# Shaping a nanobody against a helix-turn-helix regulator

A glutamine projects from a helix of the target, offering a hydrogen-bond donor and acceptor beside a largely hydrophobic patch. The target is a helix-turn-helix transcriptional regulator from Comamonadaceae, and the binder is a nanobody (VHH).

Target sequence: MTRERKSRSEAEAIGFHLQQARKACGYTLEDVQNRTGVNVGQLSRFEAGQFTFITDNLQKFMNLLQESNVPVERHPQLVQRFAALLDRSPQHKVAATALIAALECLQ

Starting nanobody sequence: QVQLQESGGGLVQAGGSLRLSCAASGRTSSINTMGWFRQAPGKEREFVAAINLMFPVTNYADSVKGRFTISRDNAKNTVYLQMNSLKPEDTAVYYCAASRRFSRDTDYAYWGQGTQVTVSS

The predicted pose of the binder on its target:
Amino acid sequence: MTRERKSRSEAEAIGFHLQQARKACGYTLEDVQNRTGVNVGQLSRFEAGQFTFITDNLQKFMNLLQESNVPVERHPQLVQRFAALLDRSPQHKVAATALIAALECLQ
Amino acid sequence: QVQLQESGGGLVQAGGSLRLSCAASGRTSSINTMGWFRQAPGKEREFVAAINLMFPVTNYADSVKGRFTISRDNAKNTVYLQMNSLKPEDTAVYYCAASRRFSRDTDYAYWGQGTQVTVSS
Repeated sequence: MTRERKSRSEAEAIGFHLQQARKACGYTLEDVQNRTGVNVGQLSRFEAGQFTFITDNLQKFMNLLQESNVPVERHPQLVQRFAALLDRSPQHKVAATALIAALECLQ
Repeated sequence: QVQLQESGGGLVQAGGSLRLSCAASGRTSSINTMGWFRQAPGKEREFVAAINLMFPVTNYADSVKGRFTISRDNAKNTVYLQMNSLKPEDTAVYYCAASRRFSRDTDYAYWGQGTQVTVSS
């Protein structure tokens, strides 16, 4: 895979999304540093769009945030159907919760 | 445990357009990046385009910049490759691939079976 140079506007958009994702996780820049080993100053520059390439350190930052934000929107129809079951009755909620617990035991 | 299914390949004349699709199924919550590679007869497989599924990060091979656009529909776990201004040298089998992490290297863990794209003069 060839490294691609990012324009100023691309880098600024990526940086904005990095900051929004970090704040959604409740992480400070120090929290990210502790988890990734990437210096707080460098993380701040990434969020400001001050980079030209997706470096290893920037990739570590992105990977942490992707692993820490667990979006369930990839299967919206299934998720919506499940949410409807949870709301149908207390008995459905208990049953659906038990089903999820059972599925989580699969390894 | 992720399956990838390509569609949209075919025969098109030079200067034409084609849109490829790749639907992901299985344990898709762990996929962070999806992309396209291609292999022409007698050549090594080469990177074409990739898209991060969370951040607005796309990457393209120099040979396709300005002509190809990768996009995603996360609700359908599907990525698309819009191929415009096609040239005979774009003729290849196009493979969809997926990775658990955004990467600048070949760490894609999941691969589709490929779809043929043929661009005639």

All structures here are computed, and every verdict on binding is a prediction from a modeled interface score, not a measurement. Numbering is sequential along each chain and follows no antibody scheme.

The glutamine is target Q66. At the start, the binder's CDR1 and CDR2 loops both touch it, CDR2 covers the neighboring patch, and CDR3 reaches target D56, Q59, M62 and E67. Each mutant carries substitutions in the binder and is compared with the parent sequence, the best design up to that point.

## The loops around target Q66

Q: Binder R101, in CDR3, forms a salt bridge with target E67. What does R101V do?

A: Predicted affinity is about unchanged, and the parent sequence stays. The valine makes no lasting contact with the target, which suggests that the salt bridge contributes little.

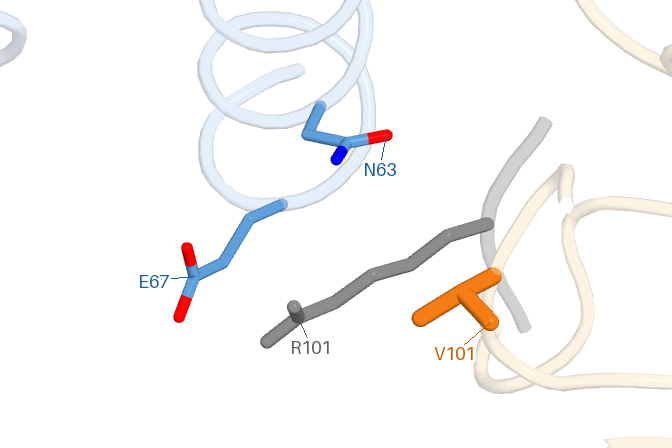
R101V near target N63 and E67, with the old side chain in gray, the new one in orange and target residues in blue. Here and below, any dashes link polar atoms that lie close in one sampled model; only those that persist from model to model count as bonds in the text.

Q: Binder N32, in CDR1, rests against target Q66. How does N32L fare?

A: The mutant is expected to be a weaker binder and is dropped. It cannot be placed reliably on the target, so its contacts are unknown. Leucine is close to asparagine in size, so the loss of a polar group beside the glutamine may be the problem.

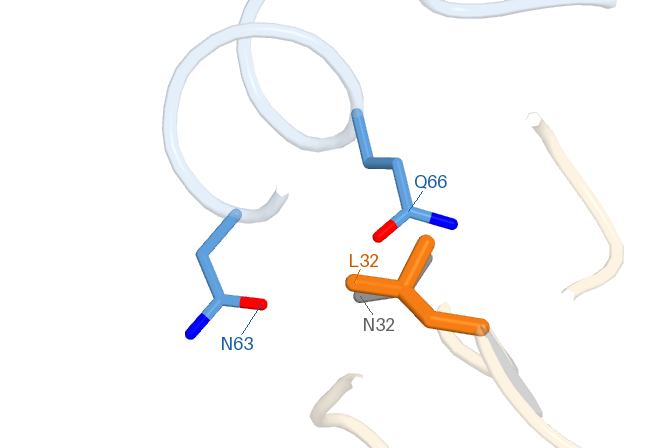
N32L laid onto the parent's pose, with target N63 and Q66.

Q: Binder L53, in CDR2, has no regular contact, while R101 pairs with target E67. What comes of combining L53W and R101V?

A: Predicted affinity increases, and both substitutions enter the parent sequence. Binder W53 grazes target Q66, and V101 lies against target Q66 and E67. Binder N32 gains hydrogen bonds to Q66, including through backbone, while binder N59 leaves target E4. Since R101V alone is neutral, the tryptophan probably contributes, either by itself or together with the valine.

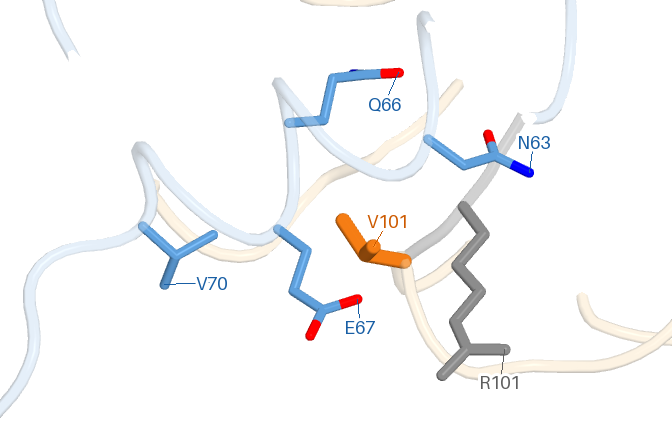
R101V with target N63, Q66, E67 and V70, the old binder laid onto the new pose.

Q: In CDR2, W53 brushes target Q66 and V57 sits against target I14, I54 and M62. What is the effect of W53H with V57A?

A: The mutant is far inferior by the score and is set aside. Its placement is too uncertain to show contacts. Alanine may cover too little of the hydrophobic patch, but the effects of the two substitutions cannot be separated.

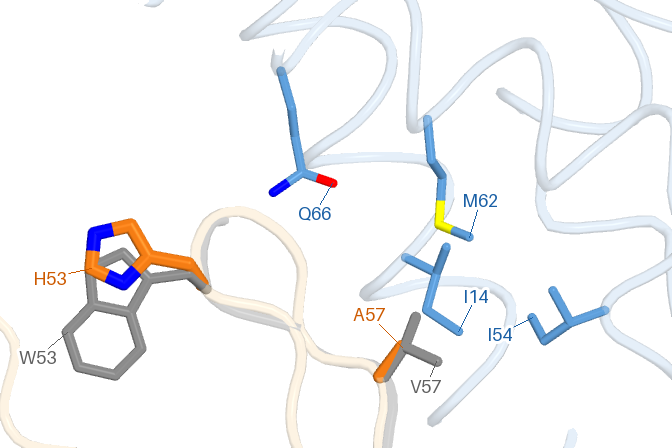
V57A and W53H laid onto the parent's pose, with target I14, I54, M62 and Q66.

Q: Binder V101 touches target Q66 and E67. What happens when V101I adds a carbon?

A: Predicted affinity decreases, so valine stays. Isoleucine touches the same residues, and the contacts do not explain the loss. The extra bulk may simply fit less comfortably.

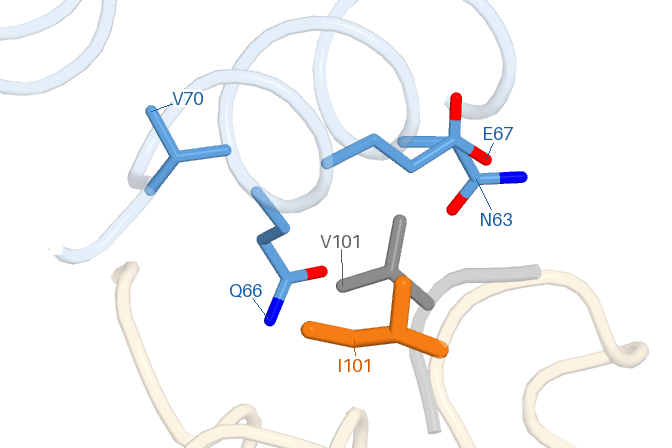
V101I beside target N63, Q66, E67 and V70.

## The edges of the interface

Q: Binder V57 meets target I14, I54 and M62, while R104 in CDR3 has no stable partner in this parent sequence. How do V57I and R104E perform together?

A: The mutant is expected to be a much weaker binder, and neither substitution is kept. Binder I57 retains target I14 and M62 but loses I54, and binder E104 only skims target M1 and Q59. The backbone hydrogen bond from binder N32 to target Q66 disappears, as does the contact of binder F102 with target E67. The added bulk, the reversed charge or both could be responsible.

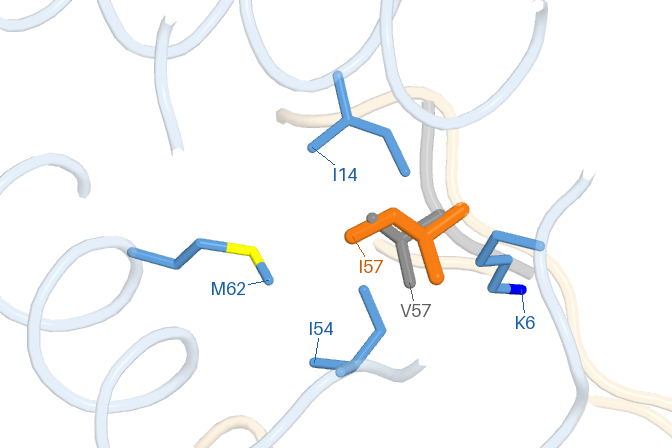
V57I among target K6, I14, I54 and M62.

Q: Binder T58, in CDR2, makes a backbone hydrogen bond to target K6. What does T58I change?

A: The mutant is inferior by the score, and threonine stays. The backbone bond survives, and target E4 even gains a contact with binder N59 and a salt bridge with binder K65. These contacts do not account for the result; perhaps threonine better supports the nanobody's own structure.

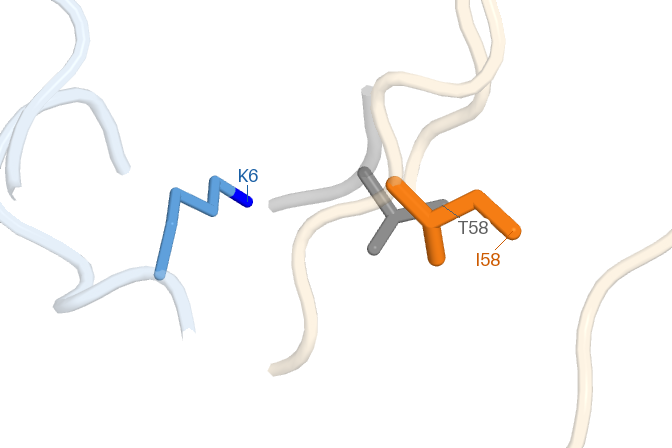
T58I next to target K6.

Q: Binder S30, in CDR1, makes no consistent contact with the target. What follows from S30I?

A: The mutant is expected to be a stronger binder and becomes the parent sequence. Binder I30 lightly touches target V70. A little hydrophobic burial at the rim may help, though so faint a contact is a tentative explanation.

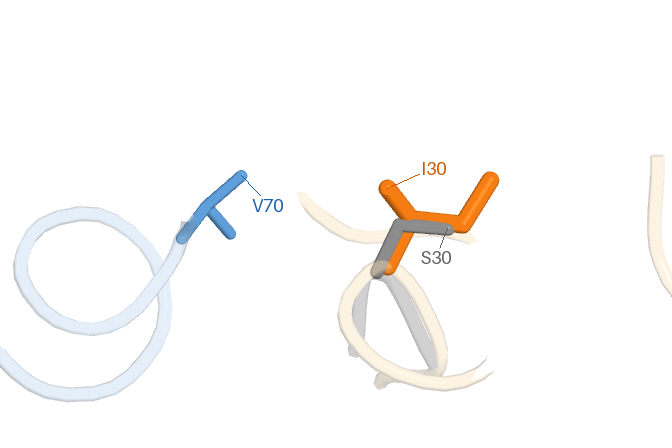
S30I near target V70, the old binder laid onto the new pose.

Q: In CDR2, T58 holds target K6 by a backbone hydrogen bond, and N59 now leans on target M1. What do T58K and N59H do together?

A: Predicted affinity decreases sharply, and the pair is discarded. Binder K58 keeps the backbone bond and H59 hydrogen-bonds to target E4, but the nanobody shifts. Binder F55 gains target Q66, and binder F102 gains target Q59 and M62. Meanwhile Q66 loses its backbone bond with binder N32 and its contact with V101, and binder M54 leaves target L65. The rearrangement seems to cost more than it returns, though neither substitution can be singled out.

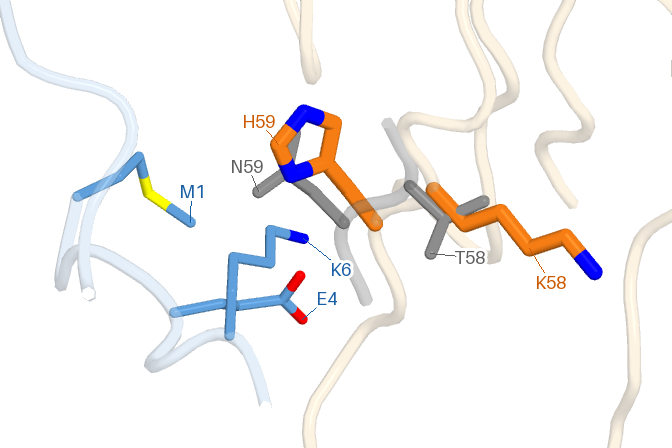
N59H and T58K with target M1, E4 and K6.

## Along the helix from target Q59 to Q66

Q: Binder F102, in CDR3, lies against target E67. How does F102W compare?

A: The mutant is far inferior by the score, so phenylalanine stays. Tryptophan hydrogen-bonds to target Q59 and presses against Q59 and M62. The binder moves, and although its N32 and F55 now rest against target Q66, N32 loses its hydrogen bonds there and V101 loses its contact. The larger ring appears to draw the loops out of a more favorable arrangement.

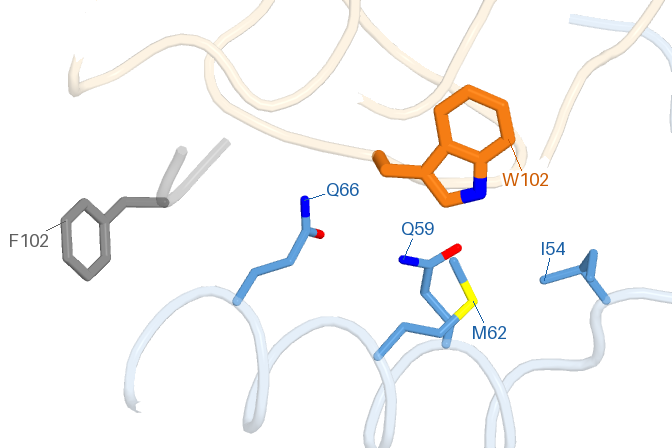
F102W with target I54, Q59, M62 and Q66, the old binder laid onto the new pose.

Q: Binder N32 hydrogen-bonds to target Q66 through both side chain and backbone. What is the result of N32H?

A: The mutant is superior by the score, and H32 joins the parent sequence. Histidine keeps both kinds of bond, settles against Q66 and adds a hydrogen bond to target N63. Binder F55 also gains target Q66, and binder F102 gains target V70. The ring probably suits this spot because it combines a packing surface with the polar atoms that leucine lacks.

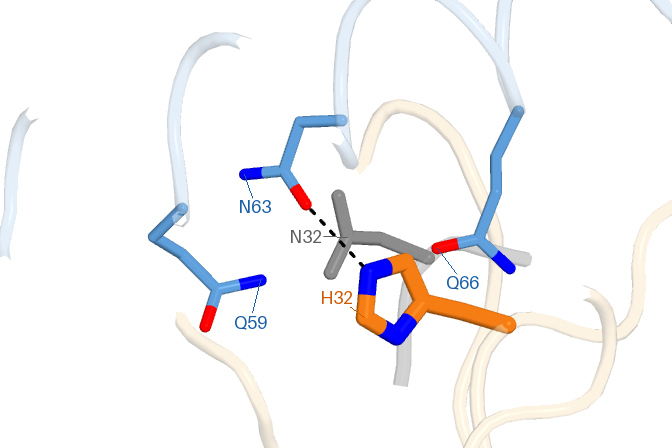
N32H beside target Q59, N63 and Q66.

Q: Binder F55, in CDR2, nestles among target H17, L18, A21, M62, L65 and Q66. What does F55V do?

A: Predicted affinity decreases greatly, and the mutant is dropped. No trustworthy arrangement of the complex emerges. Valine is probably too short to fill this pocket between helices.

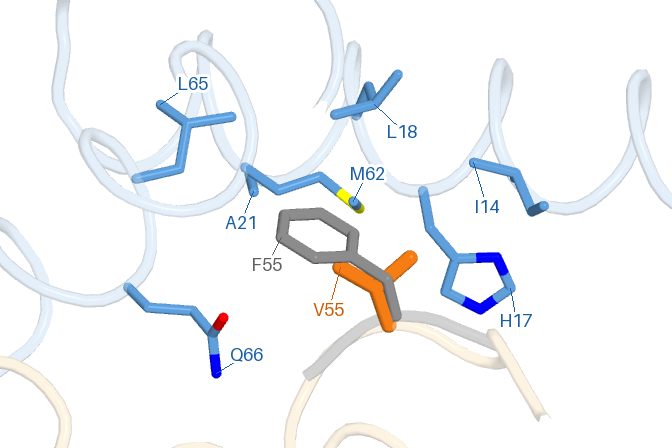
F55V laid onto the parent's pose, with target I14, H17, L18, A21, M62, L65 and Q66.

Q: With binder F55 still in that pocket, what about F55W?

A: This mutant is expected to be a much weaker binder, and F55 stays. Tryptophan reaches the same target residues except Q66 and hydrogen-bonds to the backbone of target M62. Binder I31 gains a backbone bond to target Q66, but binder P56 loses target A13. Taken with the valine result, this suggests a pocket sized for phenylalanine, where added hydrogen bonds do not make up for altered shape.

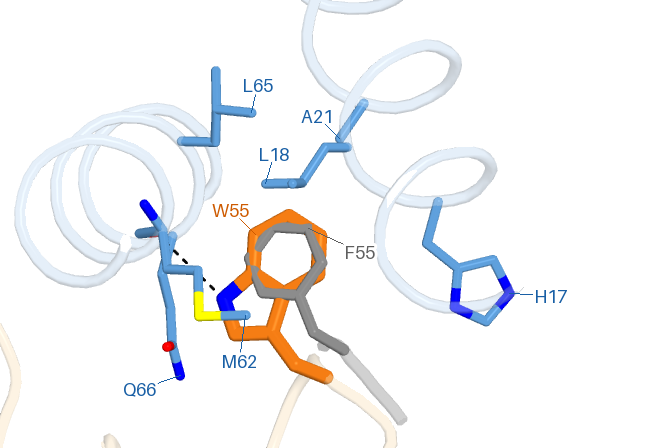
F55W among target H17, L18, A21, M62, L65 and Q66.

## The CDR3 loop

Q: Binder R100 has no persistent contact with the target. How does R100K fare?

A: It is about level by the score, and the parent sequence stands. Lysine keeps the positive charge and likewise finds no partner, which probably explains the lack of change.

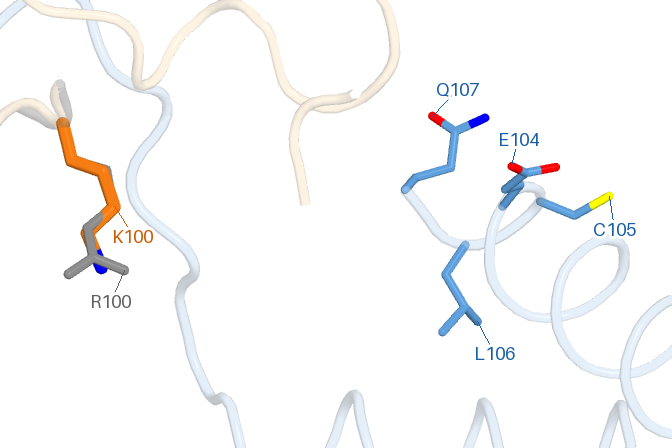
Binder R100K, with target E104, C105, L106 and Q107.

Q: Binder F102 now touches target E67 and V70. What does F102W do with H32 in place?

A: Predicted affinity again decreases steeply, and the substitution is rejected. Tryptophan makes a backbone hydrogen bond to target Q59 and meets target M62. As the pose shifts, binder H32 loses hydrogen bonds to target N63 and Q66, and V101 parts from Q66. In both backgrounds, reaching Q59 seems to come at the expense of the bonds around Q66.

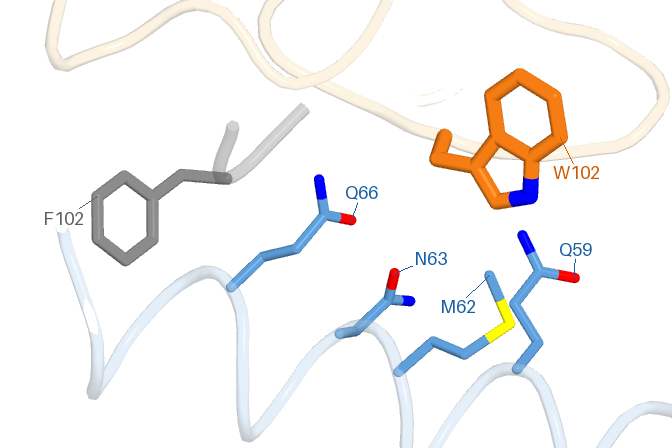
F102W with target Q59, M62, N63 and Q66, the old binder laid onto the new pose.

Q: Binder V101 sits against target Q66, E67 and V70. What happens when V101T exchanges a methyl group for a hydroxyl?

A: The mutant is far inferior by the score, so valine remains. Threonine holds no steady contact, and the nanobody shifts, bringing its F47 to target M1 and F102 to target Q59. Binder H32 loses hydrogen bonds to target N63 and Q66, and binder V57 loses target M62. Arginine and valine perform alike in the starting design, but once this position lies against the helix, it appears to need both valine's size and its nonpolar surface.

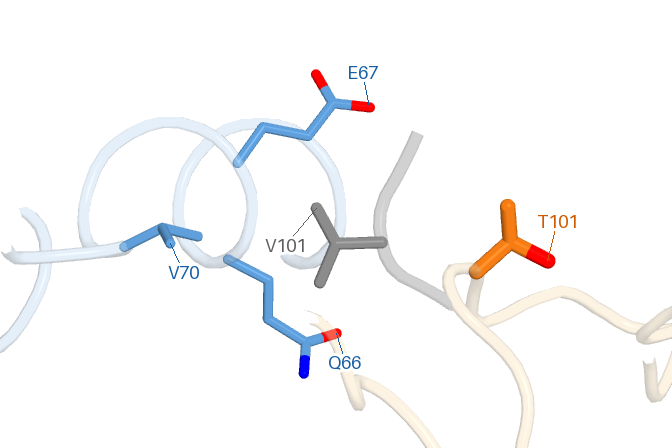
V101T beside target Q66, E67 and V70.

## CDR1 and CDR2

Q: Binder S29, in CDR1, touches target P71, and M54, in CDR2, lies along target L65, Q66 and N69. What comes of S29R with M54F?

A: The mutant is expected to be a much weaker binder and is not kept. Binder R29 forms a salt bridge with target E73, and F54 trades target L65 for A21. Binder F55 and V101 lose target Q66, and F102 loses target V70. Either substitution could be disturbing the central packing, and the salt bridge apparently does not compensate.

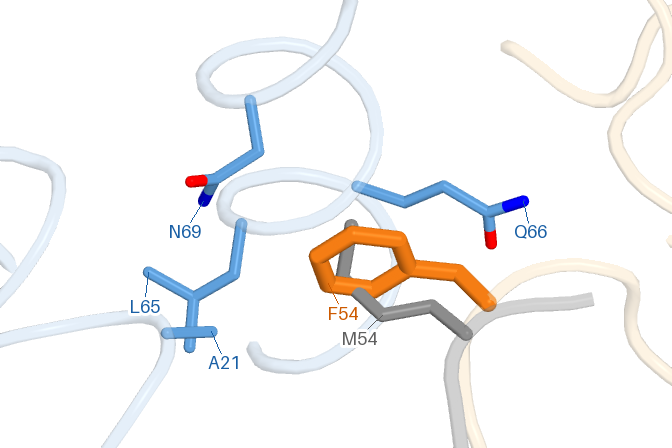
M54F with target A21, L65, Q66 and N69.

Q: Binder H32 bonds to target N63 and Q66, and T58 makes a backbone bond to target K6. What is the effect of H32N with T58I?

A: Predicted affinity decreases, and the parent sequence is retained. Binder N32 keeps hydrogen bonds to target Q66 but lacks histidine's packing and its bond to N63. Binder I58 still holds target K6, while F102 loses target V70. Both substitutions may contribute, since the earlier single mutants favor H32 and T58.

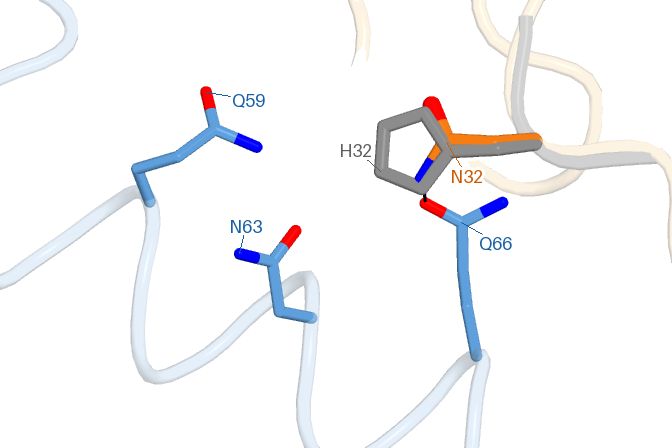
H32N beside target Q59, N63 and Q66.

## The whole interface

The best design carries S30I, N32H, L53W and R101V. It is expected to be a much stronger binder than the starting nanobody, and its interface is predicted with confidence.

Final nanobody sequence: QVQLQESGGGLVQAGGSLRLSCAASGRTSIIHTMGWFRQAPGKEREFVAAINWMFPVTNYADSVKGRFTISRDNAKNTVYLQMNSLKPEDTAVYYCAASRVFSRDTDYAYWGQGTQVTVSS

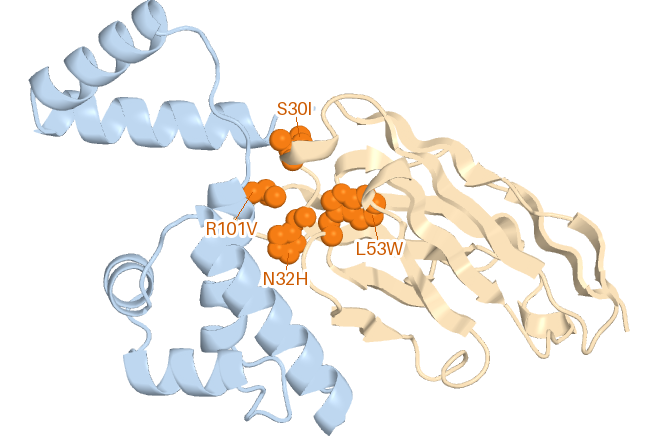
The final complex, with the target in pale blue, the binder in pale orange and side chains that differ from the start as orange spheres.

The predictions favor a binder that surrounds target Q66 with hydrogen bonds and fits closely over the adjacent hydrophobic patch. Binder H32 and N52 supply the polar groups, with histidine also reaching target N63. In CDR2, flexible M54, aromatic F55 and compact P56 and V57 provide the packing, while T58 holds target K6 by a backbone bond. In CDR3, the preference is for a small nonpolar valine at 101, adopted together with W53, and phenylalanine at 102. Isoleucine is favored over serine at binder position 30 on the rim.

The predictions argue against leucine at binder position 32, a smaller or larger side chain at 55, isoleucine at 58, isoleucine or threonine at 101, and tryptophan at 102. They also disfavor gaining peripheral hydrogen bonds or salt bridges at the cost of the contacts around target Q66.